What an antibody needs to hold a strand-rich face of a bacterial DUF2283 protein

The surface this antibody covers is mostly the face of a few strands, rich in tyrosine and other greasy side chains, with prolines and acidic residues around it. The target is a DUF2283 domain-containing protein from bacteria, and the binder is an antibody Fv, a heavy and a light variable domain. Each chain is numbered sequentially from its first residue.

Target sequence: MKKVLYSKPYSYLVIEKDQDLYLTYFTGGPVEIDICVKLTKDKKSVIDKEGEVSITKIIEALKSDRNEMLSRRVTPSVRP

Starting antibody, heavy then light: VH: EVKLQESGGGLVQPGGSLKLSCATSGFTFSNYEMYWVRQTPEKRLEWVAYINLNGNDKYYPDTVKGRFTISRDNAKNTLYLQMSRLKSEDTAMYYCARGDWYTGMDYWGQGTTVTVSS VL: DIVLTQSPSSLSASLGDTITITCHASQNIKTALSWYQQKPGNIPKLLIYKASNLFTGVPSRFSGSGSGTGFTLTISSLQPEDIATYYCQQMKNNKYTFGGGTKLEIK

A model of the two together, with the target as the first chain:
Amino acid sequence: MKKVLYSKPYSYLVIEKDQDLYLTYFTGGPVEIDICVKLTKDKKSVIDKEGEVSITKIIEALKSDRNEMLSRRVTPSVRP
Amino acid sequence: EVKLQESGGGLVQPGGSLKLSCATSGFTFSNYEMYWVRQTPEKRLEWVAYINLNGNDKYYPDTVKGRFTISRDNAKNTLYLQMSRLKSEDTAMYYCARGDWYTGMDYWGQGTTVTVSS
Amino acid sequence: DIVLTQSPSSLSASLGDTITITCHASQNIKTALSWYQQKPGNIPKLLIYKASNLFTGVPSRFSGSGSGTGFTLTISSLQPEDIATYYCQQMKNNKYTFGGGTKLEIK
């Protein structure tokens, strides 16, 4: 039971699975790999209020805080 | 199996209007972005419209902006293209394509032909 | 707009050959480039996404490479069913431009 809430081609995916929210994005290097993280409830609330604008900010925060990213990363990435 | 089928093409005079439909099945339509792409008689491929999951974001190239409107009905699993003020250079085979954020335009329909002729 | 220039516009080759087709982007598009195959009388089909990833069901004799502005599609051990026109396409921005195509023929 999956619902895609936001999608931007070759950029990111925000998908809901079993009431949890997941964000997948790319690392931005010469070899692009995808990283999927389970979002916290406060990030879900921000996205509900601000929509797609907030997603870029969340991605930049995850890129600048490897420990936070690793603590929330899921493998394999959640797909539609 | 993923299926896309366009309809509504035909012969129309310059300045006329036409609405294309794309019926989809075999996937959760509301989870995917959608595109219209056309192929000219010279075999050039041209993207003509994009629509996101809920229809809030739509993009067009300058060649059709203001004349074409993409829309979707997620309850009917159907994509649309409203074409207005048609020109001879709009003559093409029109394809709908499913947009996957990771793979791109991964599945295409069979196409419907639009001919704009005076 | 991002312009994609394919080379060559047409190519004639023999069965079993290895051939290359290039796509040049007018701006840095990182790896946001796709390749499509259109066989005569058929619809376009996705071959390669994100410059180098094979789409489902595509034979391993197809490969893609490149990043930034220069990209290459390689077909090894050319087969009769590879006769087609090949198109590159960028997904870097919301204009989704295609290259002009490369028609592949058998000698």

Structures and outcomes here are all computed, not measured, so read every effect on binding as a model's prediction.

Look first at the middle of the patch. Heavy W101 lies over the target's S11, Y12, L13, T24 and F26, and its backbone pairs with that of Y10. Beside it, heavy Y102 meets F26 and D34. At one edge, heavy N31, E33 and L53 cover the target's V4, Y6, S7 and P9. The light chain gathers around Y10 through A32, S34, K50 and M91, and K50 also reaches F26 and E32. Each variant below is compared with the parent sequence, meaning the best design so far.

Problem: Light A32 is a small residue in CDR-L1. What does the mutation A32S do?

Solution: Predicted affinity is much lower, and the parent sequence stands. Alanine packs against the target's Y10. With serine, the model finds no placement it trusts, so no new contacts can be read. Serine is barely larger but adds a polar hydroxyl, which may suit this spot beside Y10 poorly.

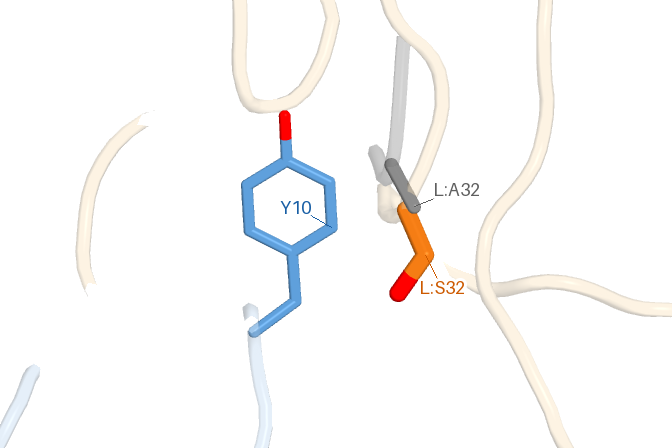
Light A32S beside the target's Y10, with the old side chain gray, the new one orange and the target's residue blue. Throughout, dashed lines are the polar contacts of just the one model drawn; the description keeps to bonds found in a majority of the models.

Problem: Light K50, in CDR-L2, is a long, positively charged residue. What if it becomes aromatic, through K50F?

Solution: Predicted binding is far weaker, so lysine stays. It packs on the target's Y10, F26 and E32, and its backbone hydrogen-bonds to Y10. The phenylalanine variant has no reliable modelled pose. A likely factor is charge: phenylalanine cannot offer a positive group to the acidic E32.

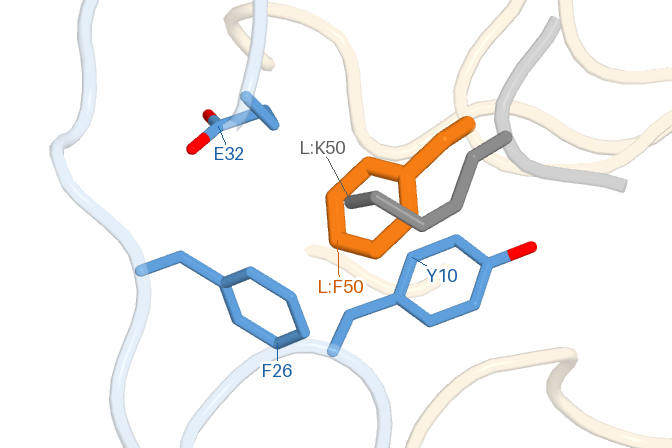
Light K50F, shown with the target's Y10, F26 and E32.

Problem: Light K95 sits in CDR-L3. Does exchanging its charge for a small greasy side chain, K95V, matter?

Solution: Hardly at all; predicted affinity is about level, and the parent sequence is kept. Neither lysine nor valine holds a steady contact with the target, which probably explains the indifference.

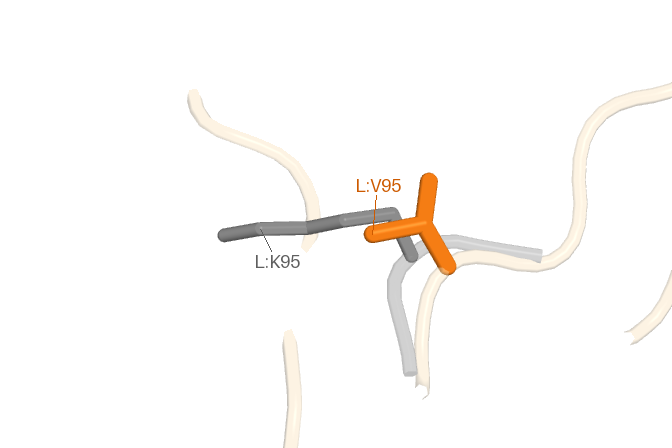
Light K95V, with no target residue close enough to be drawn.

Problem: Heavy Y102 is in CDR-H3, next to W101. What follows from Y102R, which swaps an aromatic ring for a positive charge?

Solution: The modelled interface improves greatly, and R102 enters the parent sequence. Tyrosine packs on the target's F26 and D34 and hydrogen-bonds to D34. Arginine packs on F26 and R79, although R79 carries the same charge. Nearby, heavy W101 now also packs on Y25 and D34, and light T31 on E32. This broader packing may contribute, but the contacts do not fully explain so large a gain.

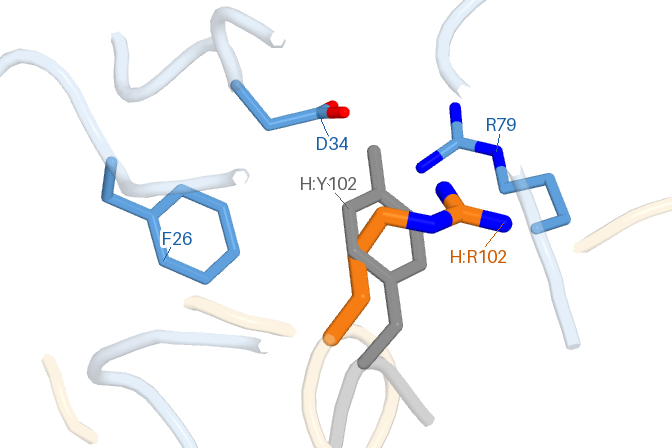
Heavy Y102R, shown with the target's F26, D34 and R79.

Problem: One step along CDR-H3 is heavy T103. What does T103V change, trading a hydroxyl for a methyl group?

Solution: Very little: predicted binding is about as strong as before, and threonine is retained. Threonine only grazes the target's Y10, while the backbone of V103 hydrogen-bonds to it. Heavy L53 also gains packing on Y6, but light S34 loses its hydrogen bond to Y10. One bond to Y10 gained and another lost may roughly cancel.

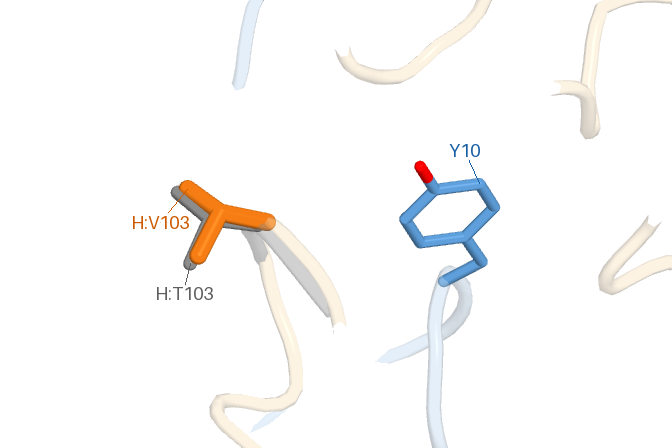
Heavy T103V beside the target's Y10.

Problem: Heavy W101 is the large aromatic residue in CDR-H3. Can a smaller greasy residue stand in for it, as in W101L?

Solution: This is expected to be a much weaker binder, and tryptophan remains. In the parent sequence W101 packs on seven target residues, S11, Y12, L13, T24, Y25, F26 and D34, while its backbone pairs with Y10. The leucine variant yields no dependable pose. Leucine is greasy too, but smaller and without a ring, so it probably cannot cover the same surface.

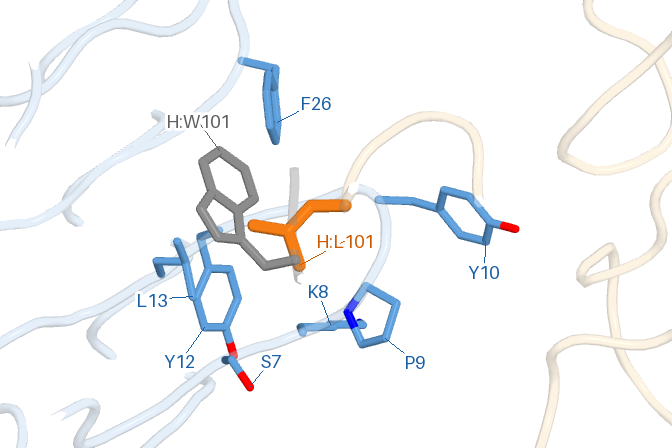
Heavy W101L, shown with the target's S7, K8, P9, Y10, Y12, L13 and F26.

Problem: Light N53, in CDR-L2, is polar but uncharged. What happens when N53D gives it a negative charge?

Solution: Predicted affinity drops sharply, and asparagine is kept. N53 lightly touches the target's E32, whereas D53 has no lasting contact. Light T31 also loses its hydrogen bond to E32, heavy Y32 its packing on P80 and heavy R102 its packing on F26. New packing by heavy E33 on S7, Y50 on P9 and L53 on Y6 does not compensate. Repulsion between two acids, D53 and E32, is a plausible cause.

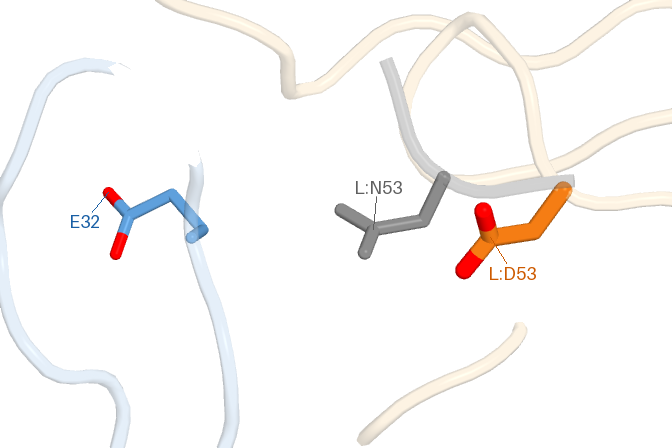
Light N53D beside the target's E32.

Problem: Heavy D100 comes just before W101 in CDR-H3. Does its charge matter, if D100T removes it?

Solution: It seems to, since predicted binding is weaker and the aspartate stays. Yet D100 has no steady contact with the target, and T100 merely brushes P9. The changes lie elsewhere: heavy N31 loses its hydrogen bond to the backbone of V4, Y32 its packing on P80, and R102 its packing on R79. R102 gains a salt bridge with D34, L53 packs on Y6 and light M91 on P9. The contacts do not say why D100 itself matters.

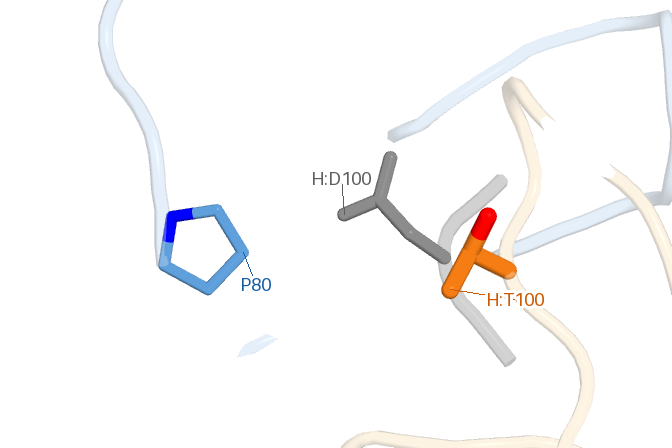
Heavy D100T, with the target's P80 drawn.

Problem: Heavy N31, in CDR-H1, has a side chain that can hydrogen-bond. What does N31V, which takes that ability away, do?

Solution: The modelled interface deteriorates badly, and N31 is retained. Asparagine's side chain hydrogen-bonds to the backbone of the target's K2 and V4 and packs on V4. Valine keeps only the packing. Heavy Y32 also leaves P80 and R102 leaves R79, while E33 packs on S7 and R102 forms a salt bridge with D34. The lost hydrogen bonds are the likeliest reason.

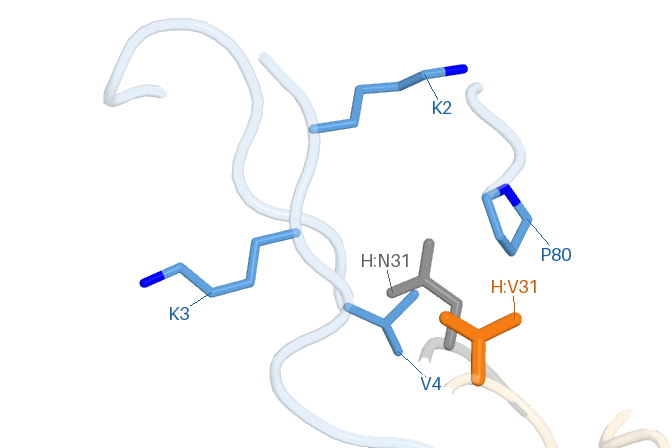
Heavy N31V, shown with the target's K2, K3, V4 and P80.

Problem: Light S52 is a small residue in CDR-L2. Could a bulky ring, S52Y, find something to hold?

Solution: It finds little, and this is expected to be a weaker binder, so serine stays. S52 has no steady contact, and Y52 only skims the target's P30. Meanwhile light T31 loses its packing on E32 and light Y49 its packing on Y10, though heavy L53 gains Y6. The added bulk may disturb its light-chain neighbours.

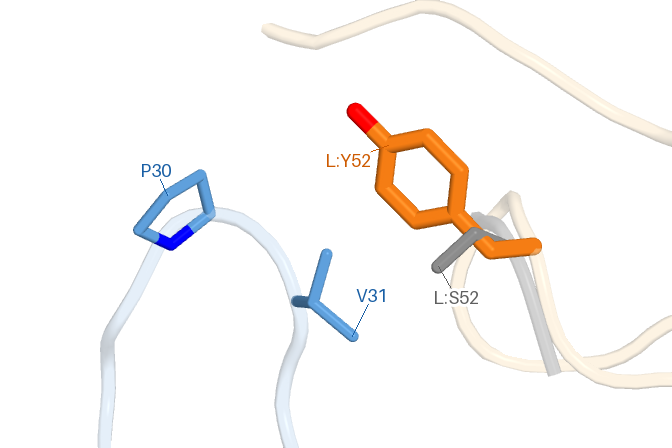
Light S52Y, shown with the target's P30 and V31.

Problem: Light Y96 is an aromatic residue in CDR-L3. Is the ring needed, or will the smaller threonine of Y96T do?

Solution: Predicted affinity is lower with threonine, and Y96 is kept. The tyrosine makes only a marginal contact with the target's P9, and threonine makes none that lasts. Heavy Y32 loses P80, E33 trades its hydrogen bond to S7 for packing, and L53 shifts from S7 to L5. The backbone of heavy T103 gains a hydrogen bond to Y10. Losing the ring's size may unsettle the surroundings, but the direct contact is too slight to prove it.

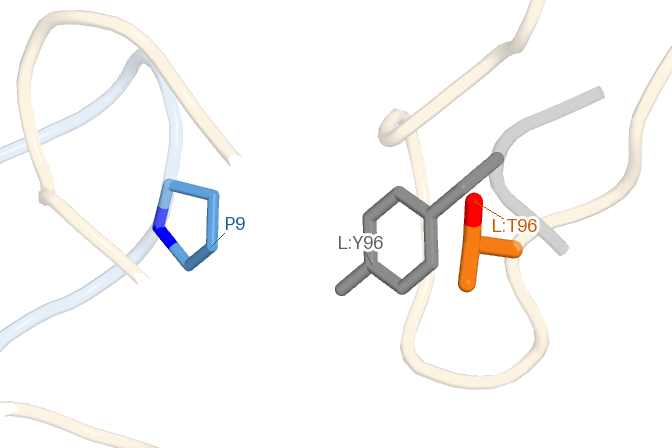
Light Y96T beside the target's P9.

Problem: Return to heavy N31. If valine lacks a hydrogen-bonding group, what about N31Y, which has one and a large ring besides?

Solution: Predicted binding is still weaker than with asparagine, which remains. Y31 hydrogen-bonds to the backbone of the target's K2 and packs on K3 and V4, but the bond to V4's backbone is gone. Heavy L53 moves off V4 onto Y6, Y32 loses P80, and R102 exchanges R79 for a salt bridge with D34. E33 also packs on S7. Extra packing apparently does not repay the missing hydrogen bond.

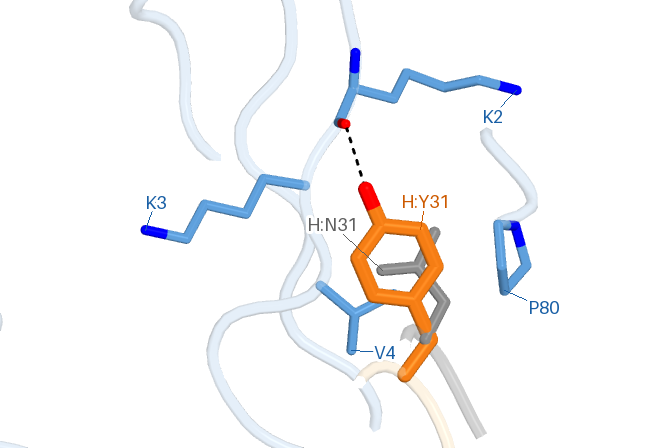
Heavy N31Y, shown with the target's K2, K3, V4 and P80.

Problem: Light N53 also deserves a second look. What if it turns greasy instead of acidic, as N53L?

Solution: Predicted affinity is practically unchanged, and the parent sequence keeps its asparagine. N53 touches the target's E32 lightly, while L53 packs on it. Greasy packing against a charged residue probably adds little, but leucine brings no negative charge to repel E32.

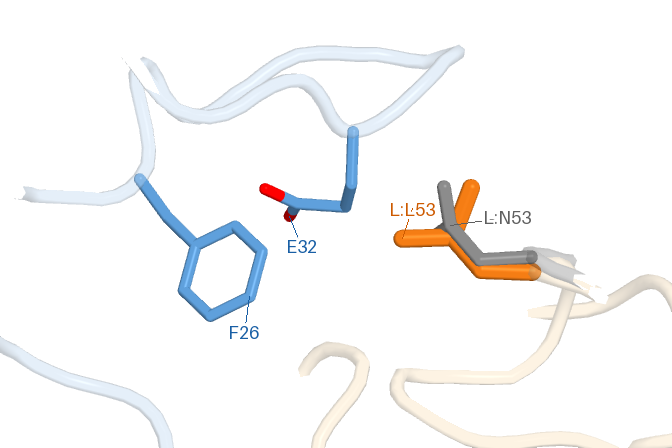
Light N53L, shown with the target's F26 and E32.

Problem: Heavy L53 is a greasy residue in CDR-H2. Can L53I, a change of shape at the same size, make any difference?

Solution: It does: predicted affinity is higher, and I53 joins R102 in the parent sequence. Leucine packs on the target's V4 and S7, isoleucine on V4 and L5. Heavy Y50 also gains packing on P9. Exchanging a polar neighbour for a greasy one is a reasonable explanation.

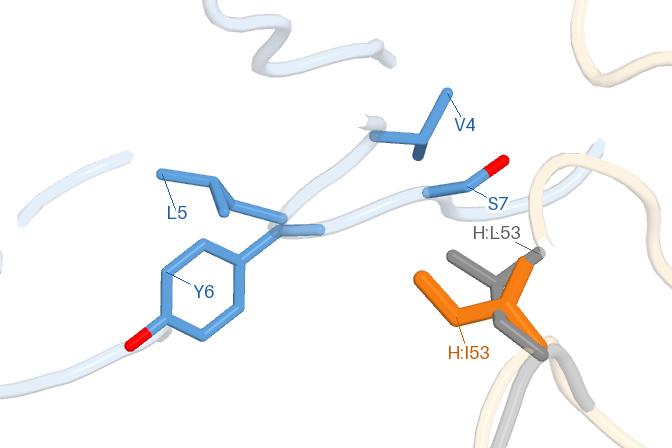
Heavy L53I, shown with the target's V4, L5, Y6 and S7.

Problem: Heavy E33, in CDR-H1, is long and acidic. Would the short, neutral serine of E33S serve as well?

Solution: No, predicted binding is weaker, and glutamate stays. E33 hydrogen-bonds to the target's S7. S33 still hydrogen-bonds, now to the backbone of S7, and packs on P9. Heavy Y35 also packs on P9, N52 hydrogen-bonds to E52 and I53 packs on Y6. Against that, N31 loses its hydrogen bonds to the backbone of K2 and V4, and Y32 loses its own to the backbone of P80. Those losses probably outweigh the gains.

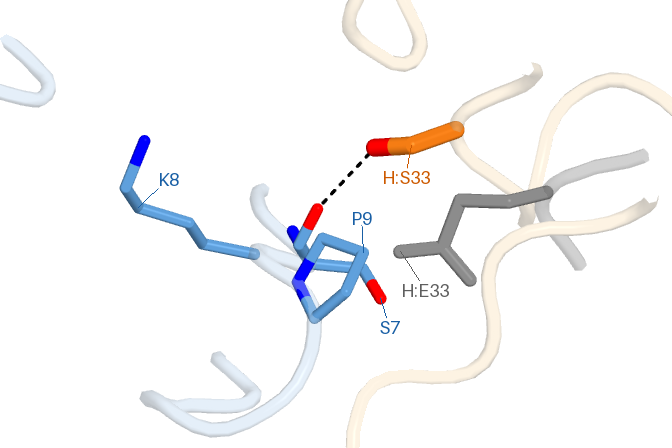
Heavy E33S, shown with the target's S7, K8 and P9.

Problem: Heavy I53 now sits in CDR-H2. What does a negative charge do there, through I53E?

Solution: This variant is expected to be a far weaker binder, and isoleucine remains. I53 packs on the target's V4 and L5, while the glutamate variant has no pose the model can vouch for. A charged side chain is probably a poor match for those two greasy residues.

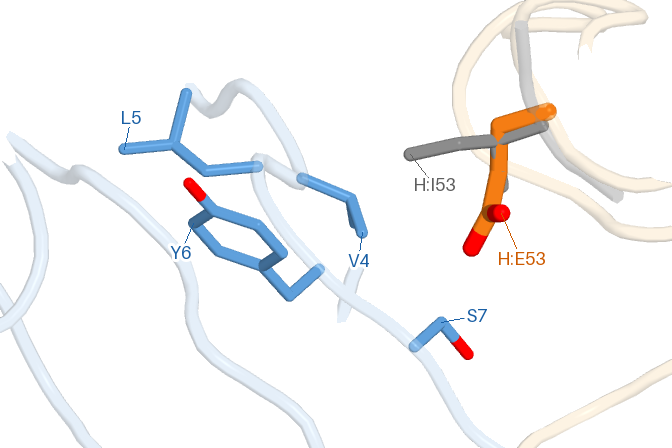
Heavy I53E, laid onto the earlier design's pose, with the target's V4, L5, Y6 and S7.

Problem: Finally, light A32 again. Does A32T, with a methyl as well as a hydroxyl, fit beside Y10?

Solution: Predicted affinity is lower, and alanine stays. T32 packs on the target's Y10 just as A32 does, so the listed contacts do not explain the loss. Like serine, threonine adds a polar hydroxyl, which may be what this position disfavours.

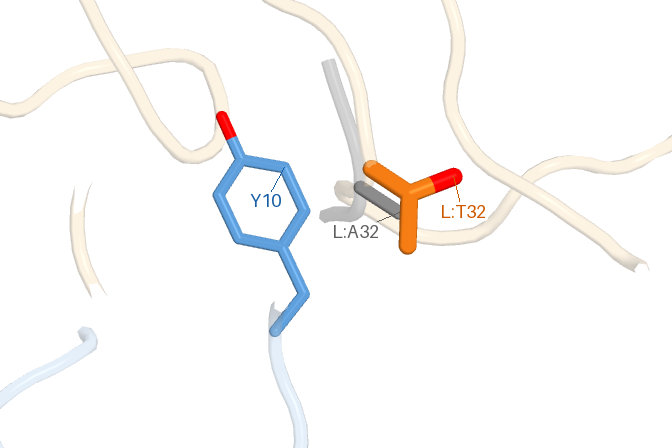
Light A32T beside the target's Y10.

The best design carries two mutations, heavy Y102R/L53I, and is predicted to bind far more strongly than the starting antibody.

Final antibody, heavy then light: VH: EVKLQESGGGLVQPGGSLKLSCATSGFTFSNYEMYWVRQTPEKRLEWVAYININGNDKYYPDTVKGRFTISRDNAKNTLYLQMSRLKSEDTAMYYCARGDWRTGMDYWGQGTTVTVSS VL: DIVLTQSPSSLSASLGDTITITCHASQNIKTALSWYQQKPGNIPKLLIYKASNLFTGVPSRFSGSGSGTGFTLTISSLQPEDIATYYCQQMKNNKYTFGGGTKLEIK

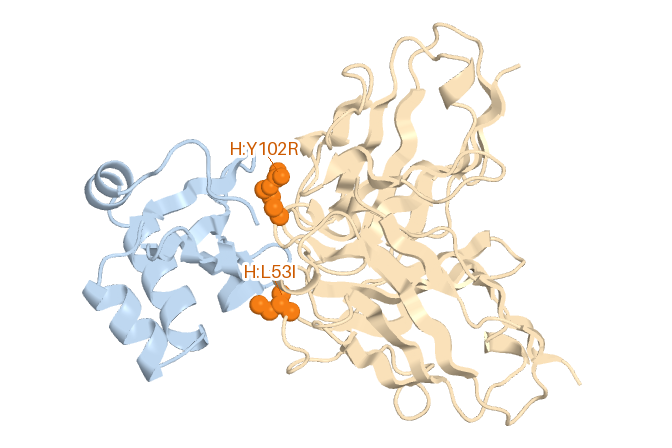
The whole final complex, target pale blue and binder pale orange, with the side chains that differ from the start as orange spheres.

So what does this target want from a binder? The predictions favor a large aromatic residue at heavy 101, spread over the strands around Y12, L13 and F26; leucine does not replace it. Next to it, at heavy 102, arginine is strongly preferred to tyrosine. It lies among F26, D34 and R79, but a salt bridge with D34 is no guarantee, since several weaker variants gain one.

At the edge near K2 and V4, heavy 31 wants a compact polar side chain that hydrogen-bonds to the target's backbone. Asparagine does better than valine or tyrosine. Heavy 53 wants a greasy side chain against V4 and L5: isoleucine is favored over leucine, and glutamate should be avoided. Heavy E33, bonded to S7, is preferred to serine.

Around Y10 and E32, the light chain is predicted to do best with a small, nonpolar alanine at 32 and a lysine at 50. At light 53, asparagine and leucine are about equal, but aspartate, an acid near E32, is a poor choice. Heavy D100, light S52 and light Y96 also look best left alone, though their few direct contacts leave the reasons uncertain. Light 95 and heavy 103 accept valine with little predicted effect, so they offer some freedom but no clear gain.